# Side-chain swaps in a nanobody against a Pseudonocardia NifU domain protein

A phenylalanine on a helix, among nonpolar neighbours and charged side chains, is the most distinctive residue of the site examined here. The target is a NIF system FeS cluster assembly NifU C-terminal domain-containing protein from Pseudonocardia, and the binder is a 124-residue nanobody. All structures and all changes in binding are computational predictions, and none has been checked by experiment.

Target sequence: MEHQNAEVHRAVDDIGSIVRRDGGELDFRTYDPETGELVVAFRKAGNDDCVTCTIDEPMVRAFLEEAVRAQGVELASLRIQTPAG

Starting nanobody: QVQLVETGGGLVQPGGSLRLSCAASGFNFGGAFMGWARQVPGKGLEWVSYIYGRVPVDYQSSVKGRFTISRDNAKSTVYLQMNSLKPEDTAVYYCARLKLASDPDDDDDPDVYWGQGTQVTVSS

Predicted complex (target, then binder):
Amino acid sequence: MEHQNAEVHRAVDDIGSIVRRDGGELDFRTYDPETGELVVAFRKAGNDDCVTCTIDEPMVRAFLEEAVRAQGVELASLRIQTPAG
Amino acid sequence: QVQLVETGGGLVQPGGSLRLSCAASGFNFGGAFMGWARQVPGKGLEWVSYIYGRVPVDYQSSVKGRFTISRDNAKSTVYLQMNSLKPEDTAVYYCARLKLASDPDDDDDPDVYWGQGTQVTVSS
Repeated sequence: MEHQNAEVHRAVDDIGSIVRRDGGELDFRTYDPETGELVVAFRKAGNDDCVTCTIDEPMVRAFLEEAVRAQGVELASLRIQTPAG
Repeated sequence: QVQLVETGGGLVQPGGSLRLSCAASGFNFGGAFMGWARQVPGKGLEWVSYIYGRVPVDYQSSVKGRFTISRDNAKSTVYLQMNSLKPEDTAVYYCARLKLASDPDDDDDPDVYWGQGTQVTVSS
């Protein structure tokens, strides 16, 4: 249990550093090792037009799935919460 | 020591194609977070595309469908295939390696390692 929590947190931290560099936020919320569900909160950077590219939710999903698998953890589901609906 | 060497820039006419290469050394290339950025005349540095593991991202909307980032782990090389080039794509293009929390931490290491850049000029 503790090893899986640390590995999941490391994956979220890695992708979080990518998101924060872009100007957004990615925060760990919960991970349930019995169900295999990871929940994170994602807020996209404020620059959405073509002046700068920003990382969006589909990109974050793909990055997180790759990062978690690289840490040796198998997720049953990944839920990404966004504040602007 | 991290080294990134870009090649493949040059002069090309609108609608043409170029393939940029970034030869990387001095770090664990597999699974590294890599990207391309560009310095367009009259604009700041802007990110073009990222790749993490095998997941490529067209970061800049103006290049979507025209540029493709890829990697070859056996050659420790990141590529940027640029098709349907436009004059507004004229820039110095930089290869980058971005540190992740899980990467080895060295007090002297910057958060982003940059190559020297390669000039791409799209003009008739």

Numbering runs sequentially along each chain and follows no antibody scheme. In the starting model, the binder's CDR2 loop lies against target Phe63 and its surroundings, CDR1 meets Ile18, and CDR3 follows the stretch from Arg10 to Arg21. Each candidate makes one swap in the parent, the best design up to that point.

Candidate 1. D111N, in CDR3, is predicted to bind much more weakly than the parent. Binder Asp111 only grazes target Arg21, yet with the neutral amide in its place the nanobody cannot be positioned reliably. The negative charge may help attract Arg21 or shape the loop, but so light a contact does not explain the size of the loss.

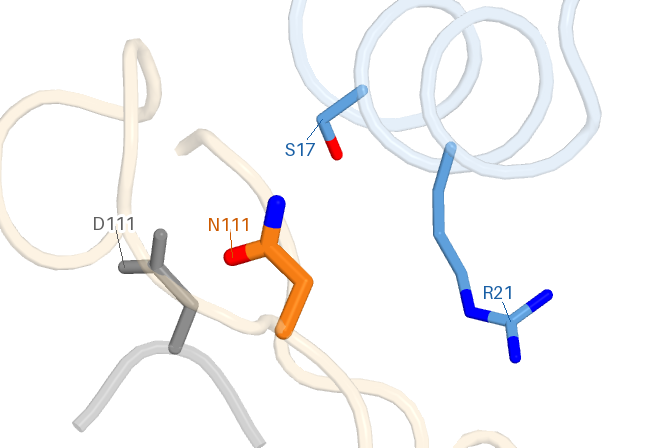
D111N is shown with the old side chain in gray, the new one in orange, and target Ser17 and Arg21 in blue. Throughout, dashed lines are the polar contacts of just the one model drawn; some don't hold up in repeat predictions, and the text doesn't count them.

Candidate 2. P110E, also in CDR3, gives a predicted gain and becomes the parent. Neither proline nor glutamate keeps a contact with the target. Elsewhere, a backbone hydrogen bond appears between binder Arg54 and target Glu66, so any benefit is probably indirect.

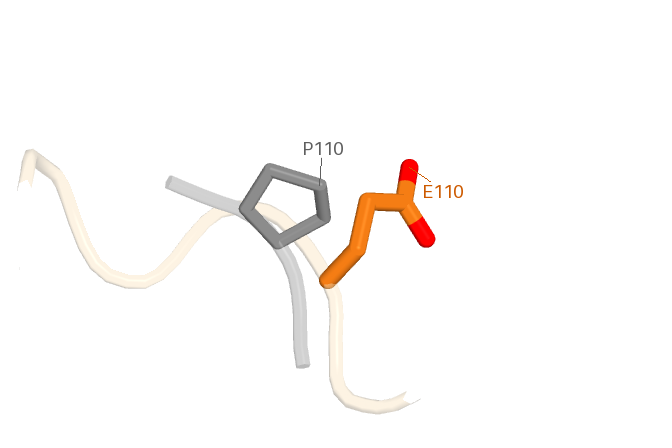
The P110E swap is shown, with no target residue near enough to draw.

Candidate 3. With P56A in CDR2, predicted binding is improved, and the swap is carried forward. This position has no lasting contact with the target before or after. Removing the rigid proline may let the neighbouring binder valines settle better, although the contacts offer no explanation.

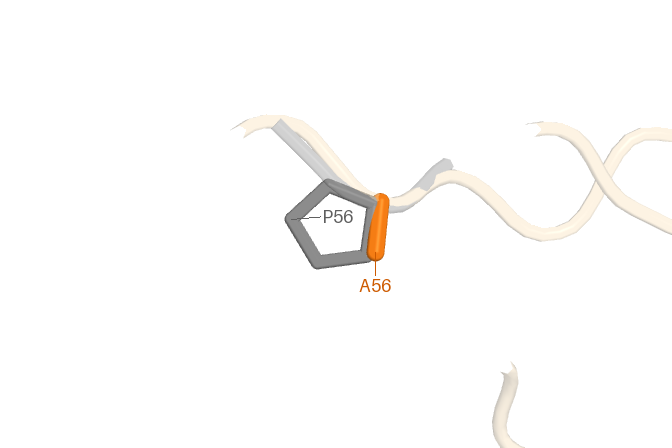
P56A appears in close-up, with no target residue within drawing range.

Candidate 4. F33V, in CDR1, brings a large predicted loss. Binder Phe33 rests against both target Ile18 and Phe63, whereas valine reaches only Ile18. Binder Tyr50 also leaves target Ile55, and binder Leu98 replaces Asp111 against target Arg21. Valine appears too short to bridge the nonpolar faces of the two helices.

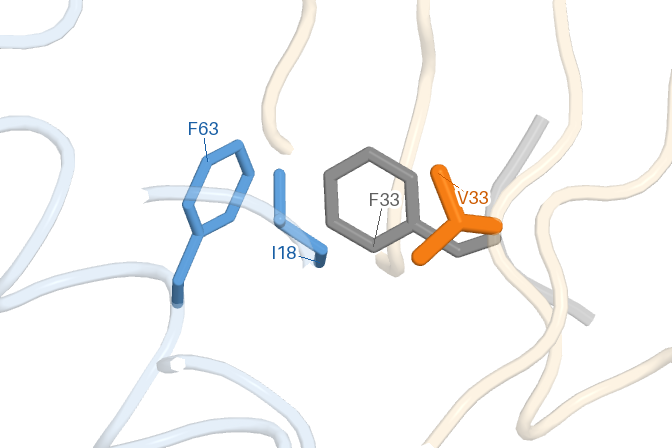
F33V is shown beside target Ile18 and Phe63.

Candidate 5. Predicted binding is greatly reduced by L100G in CDR3. Leucine lies against target Asp14 and Ile18, while glycine merely brushes Asp14 and Ser17, and binder Tyr50 loses contact with target Phe63. Deleting the side chain probably uncovers nonpolar surface on Ile18 and may loosen the loop.

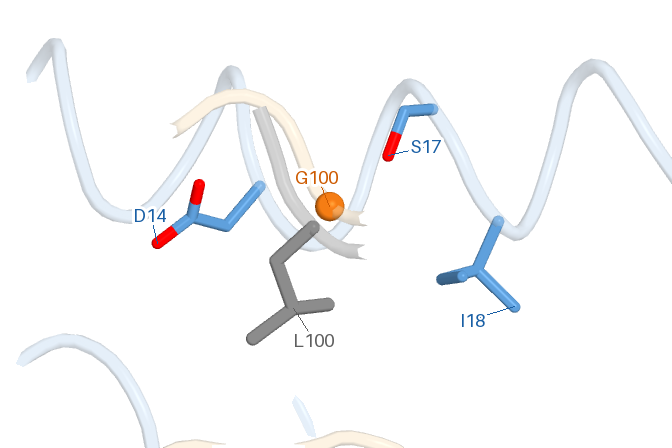
L100G is drawn with target Asp14, Ser17 and Ile18.

Candidate 6. The CDR2 swap V55Y is predicted to bind far more weakly. Valine fits against target Ala62, Phe63 and Glu66, but tyrosine finds no stable partner. Binder Arg54 loses its backbone hydrogen bond to Glu66 and binder Val57 leaves target Met59, while binder Ala56 and Asp58 take up contacts with Phe63 and Met59, respectively. This rearrangement suggests that the ring is too bulky for the space.

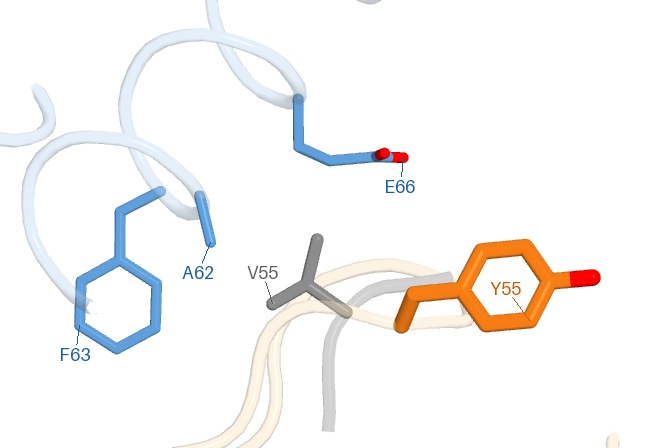
Target Ala62, Phe63 and Glu66 accompany this view of V55Y.

Candidate 7. V112I, in CDR3, leaves predicted binding essentially unchanged, so the parent stays. Both side chains lean on target Arg21. The extra carbon brings no evident benefit, nor does a new hydrogen bond from binder Tyr59 to the backbone of target Ile55.

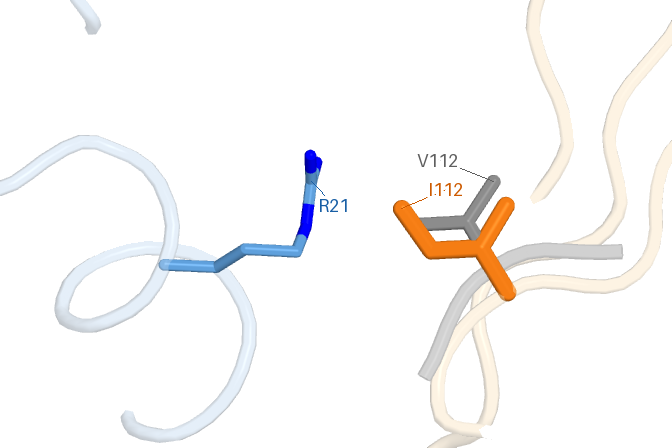
V112I is shown next to target Arg21.

Candidate 8. L100R produces a large predicted loss. Arginine stays against target Asp14 and forms a salt bridge with it, but gives up Ile18. Binder Lys99 and Ala101 add backbone hydrogen bonds to target Arg21 and Ser17, respectively. These polar gains apparently cannot replace nonpolar contact with Ile18, which glycine also lacks.

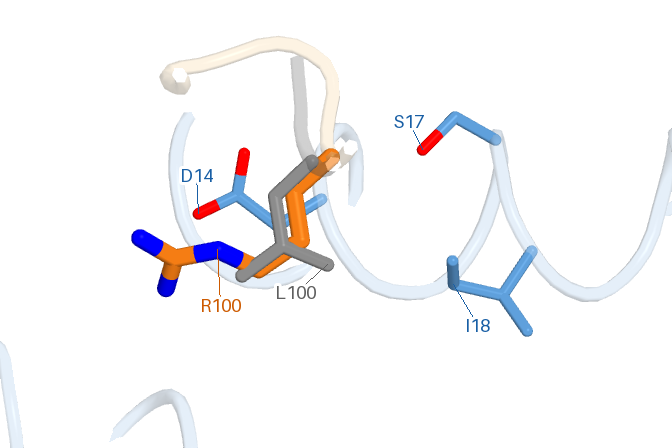
L100R appears with target Asp14, Ser17 and Ile18.

Candidate 9. With L100T, predicted binding is reduced, though less severely than with glycine or arginine. Threonine keeps the contacts with target Asp14 and Ile18, which may limit the damage. Being smaller and more polar than leucine, it probably covers Ile18 less well.

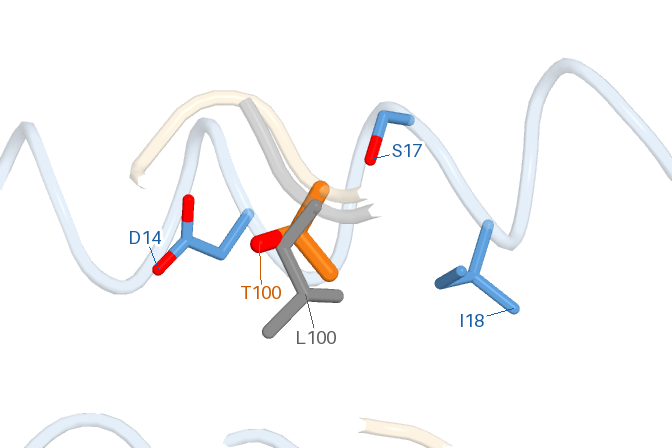
This close-up shows L100T and target Asp14, Ser17 and Ile18.

Candidate 10. Y59L, in CDR2, is predicted to bind more tightly and becomes the parent. Tyrosine touches target Asp22, Cys53, Thr54 and Ile55, with hydrogen bonds to Asp22 and the backbone of Cys53 and Thr54. Leucine makes none of these bonds and sits against target Cys53 and Met59. A nonpolar side chain may suit these sulfur-containing residues better, and hydrogen bonds that compete with water can be worth little.

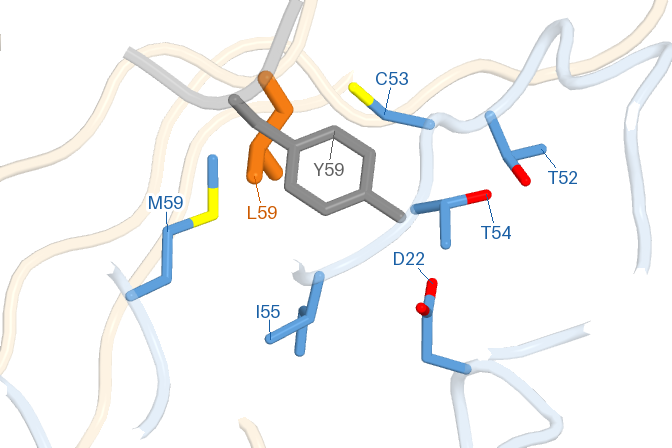
Y59L is drawn among target Asp22, Thr52, Cys53, Thr54, Ile55 and Met59.

Candidate 11. A large predicted loss follows F33K in CDR1. The parent's ring spans target Ile18 and Phe63, whereas the lysine variant yields no dependable model of the complex. Its contacts therefore cannot be read, but both this result and F33V suggest that the position needs a large nonpolar side chain.

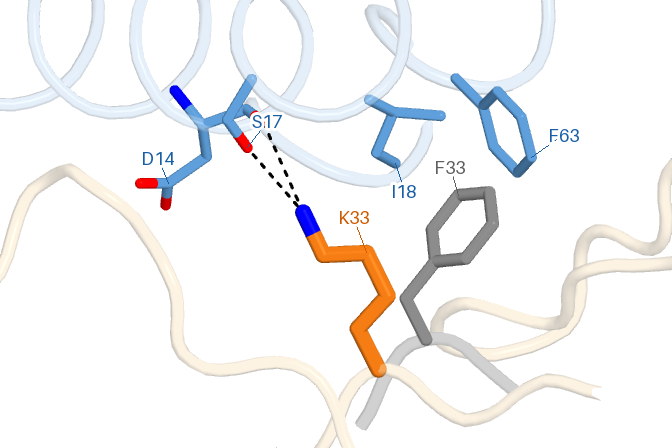
F33K is shown with target Asp14, Ser17, Ile18 and Phe63.

Candidate 12. L100H is predicted to bind more weakly. Histidine, like threonine, retains target Asp14 and Ile18 as partners but is more polar than leucine. Across the swaps at this position, losing Ile18 goes with a large penalty, and meeting it with a more polar group goes with a smaller one.

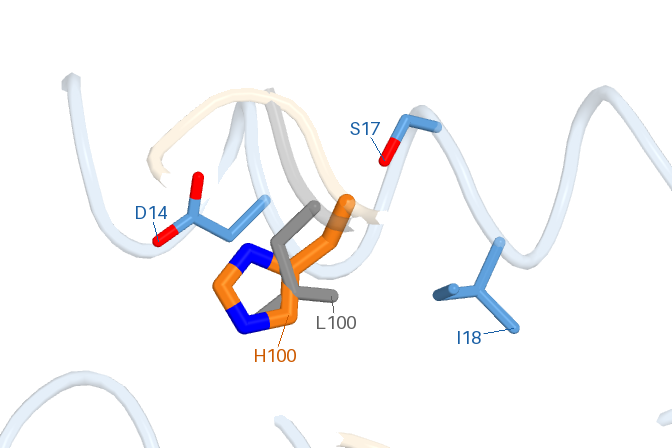
Target Asp14, Ser17 and Ile18 are drawn around L100H.

Candidate 13. A56S, in CDR2, makes no appreciable difference to predicted binding, and alanine is retained. Neither residue holds a contact with the target. Their equivalence fits the idea that the earlier gain comes from removing proline.

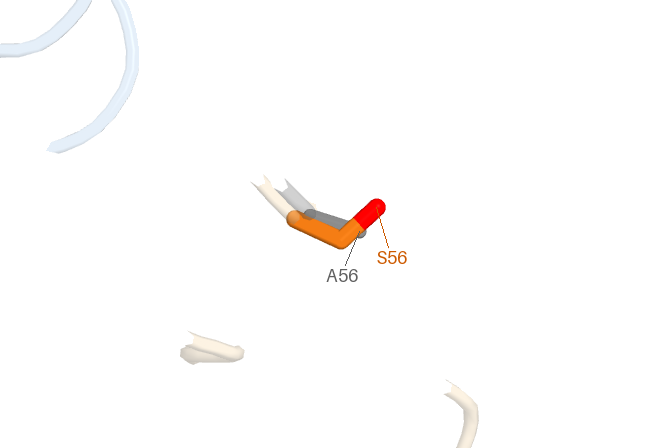
A56S is shown, with no target residue close enough to include.

Candidate 14. Y52V, in CDR2, sharply reduces predicted binding. Tyrosine reaches target Ile15, Phe63, Glu66 and Ala67, of which valine keeps only Phe63. Binder Phe33 trades Phe63 for target Asp14 and Ile15, and binder Tyr50 replaces Leu100 on target Ile18. The large ring seems both to cover the space between the helices and to keep other binder side chains in place.

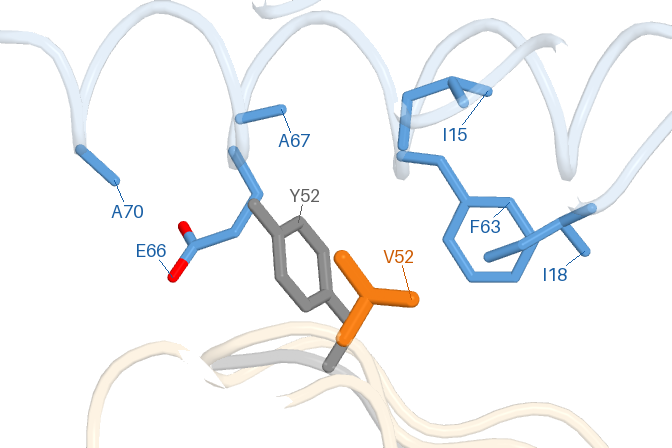
Y52V appears with target Ile15, Ile18, Phe63, Glu66, Ala67 and Ala70.

Candidate 15. Predicted binding is about the same with R54P in CDR2, and the swap is not adopted. Arginine makes a salt bridge and a backbone hydrogen bond with target Glu66 but lies near the like charge of target Arg69. Proline simply rests on Glu66. The lost attraction and the relieved repulsion may roughly cancel.

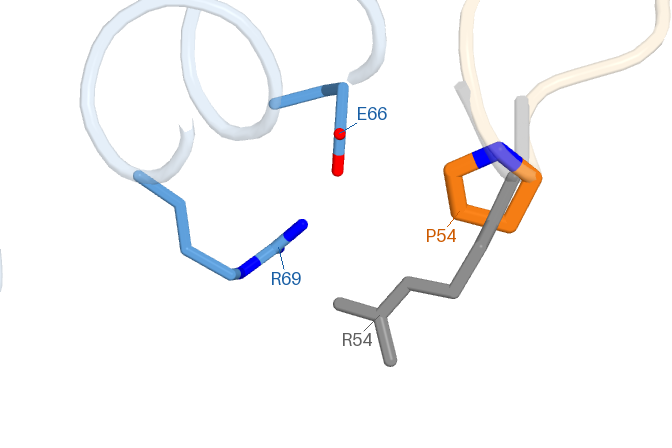
R54P is shown beside target Glu66 and Arg69.

Candidate 16. S102H, in CDR3, gives neither a clear predicted gain nor a loss, so serine stays. Histidine keeps the backbone hydrogen bond to target Asp14, exchanges serine's other hydrogen bond to Asp14 for one to Asp13, and lies against target Arg10, Asp13 and Asp14. This charged patch seems to accept either polar side chain.

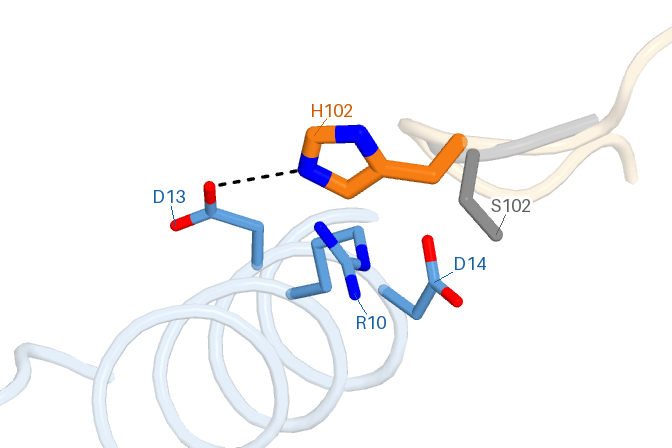
S102H is drawn with target Arg10, Asp13 and Asp14.

The best design overall is candidate 10, which combines P110E, P56A and Y59L. It is predicted to bind much more tightly than the starting nanobody, and its interface is modelled with confidence.

Final nanobody: QVQLVETGGGLVQPGGSLRLSCAASGFNFGGAFMGWARQVPGKGLEWVSYIYGRVAVDLQSSVKGRFTISRDNAKSTVYLQMNSLKPEDTAVYYCARLKLASDPDDDDDEDVYWGQGTQVTVSS

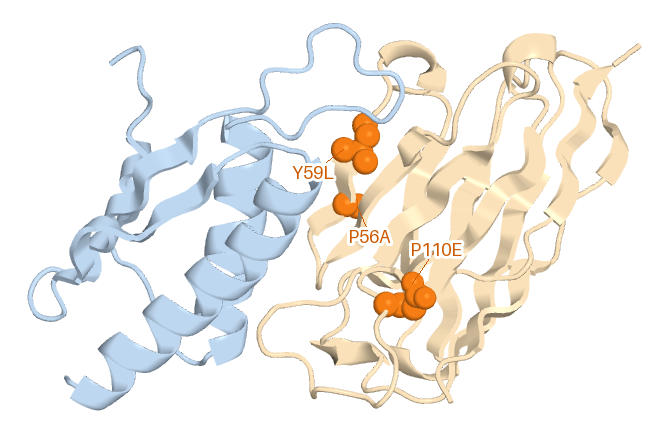
The whole final complex is shown with the target in pale blue, the binder in pale orange, and the side chains changed by P56A, Y59L and P110E as orange spheres.

Against this target, the predictions favor a binder that covers the nonpolar surface around target Ile18 and Phe63 with closely fitting side chains. On the binder, that means large aromatic residues at positions 33 and 52, a compact valine at 55, and leucine at 100 to reach Ile18. Leucine is preferred to tyrosine at binder position 59, facing target Cys53 and Met59. Binder Asp111 is best kept, and alanine or serine at 56 and glutamate at 110 are favored over proline, for reasons the contacts leave open. Binder positions 54, 102 and 112 tolerate the swaps tried. The predictions argue against shrinking the aromatic anchors, adding bulk at 55, placing a charge at 33, or putting glycine or a polar residue at 100, even when that creates a salt bridge.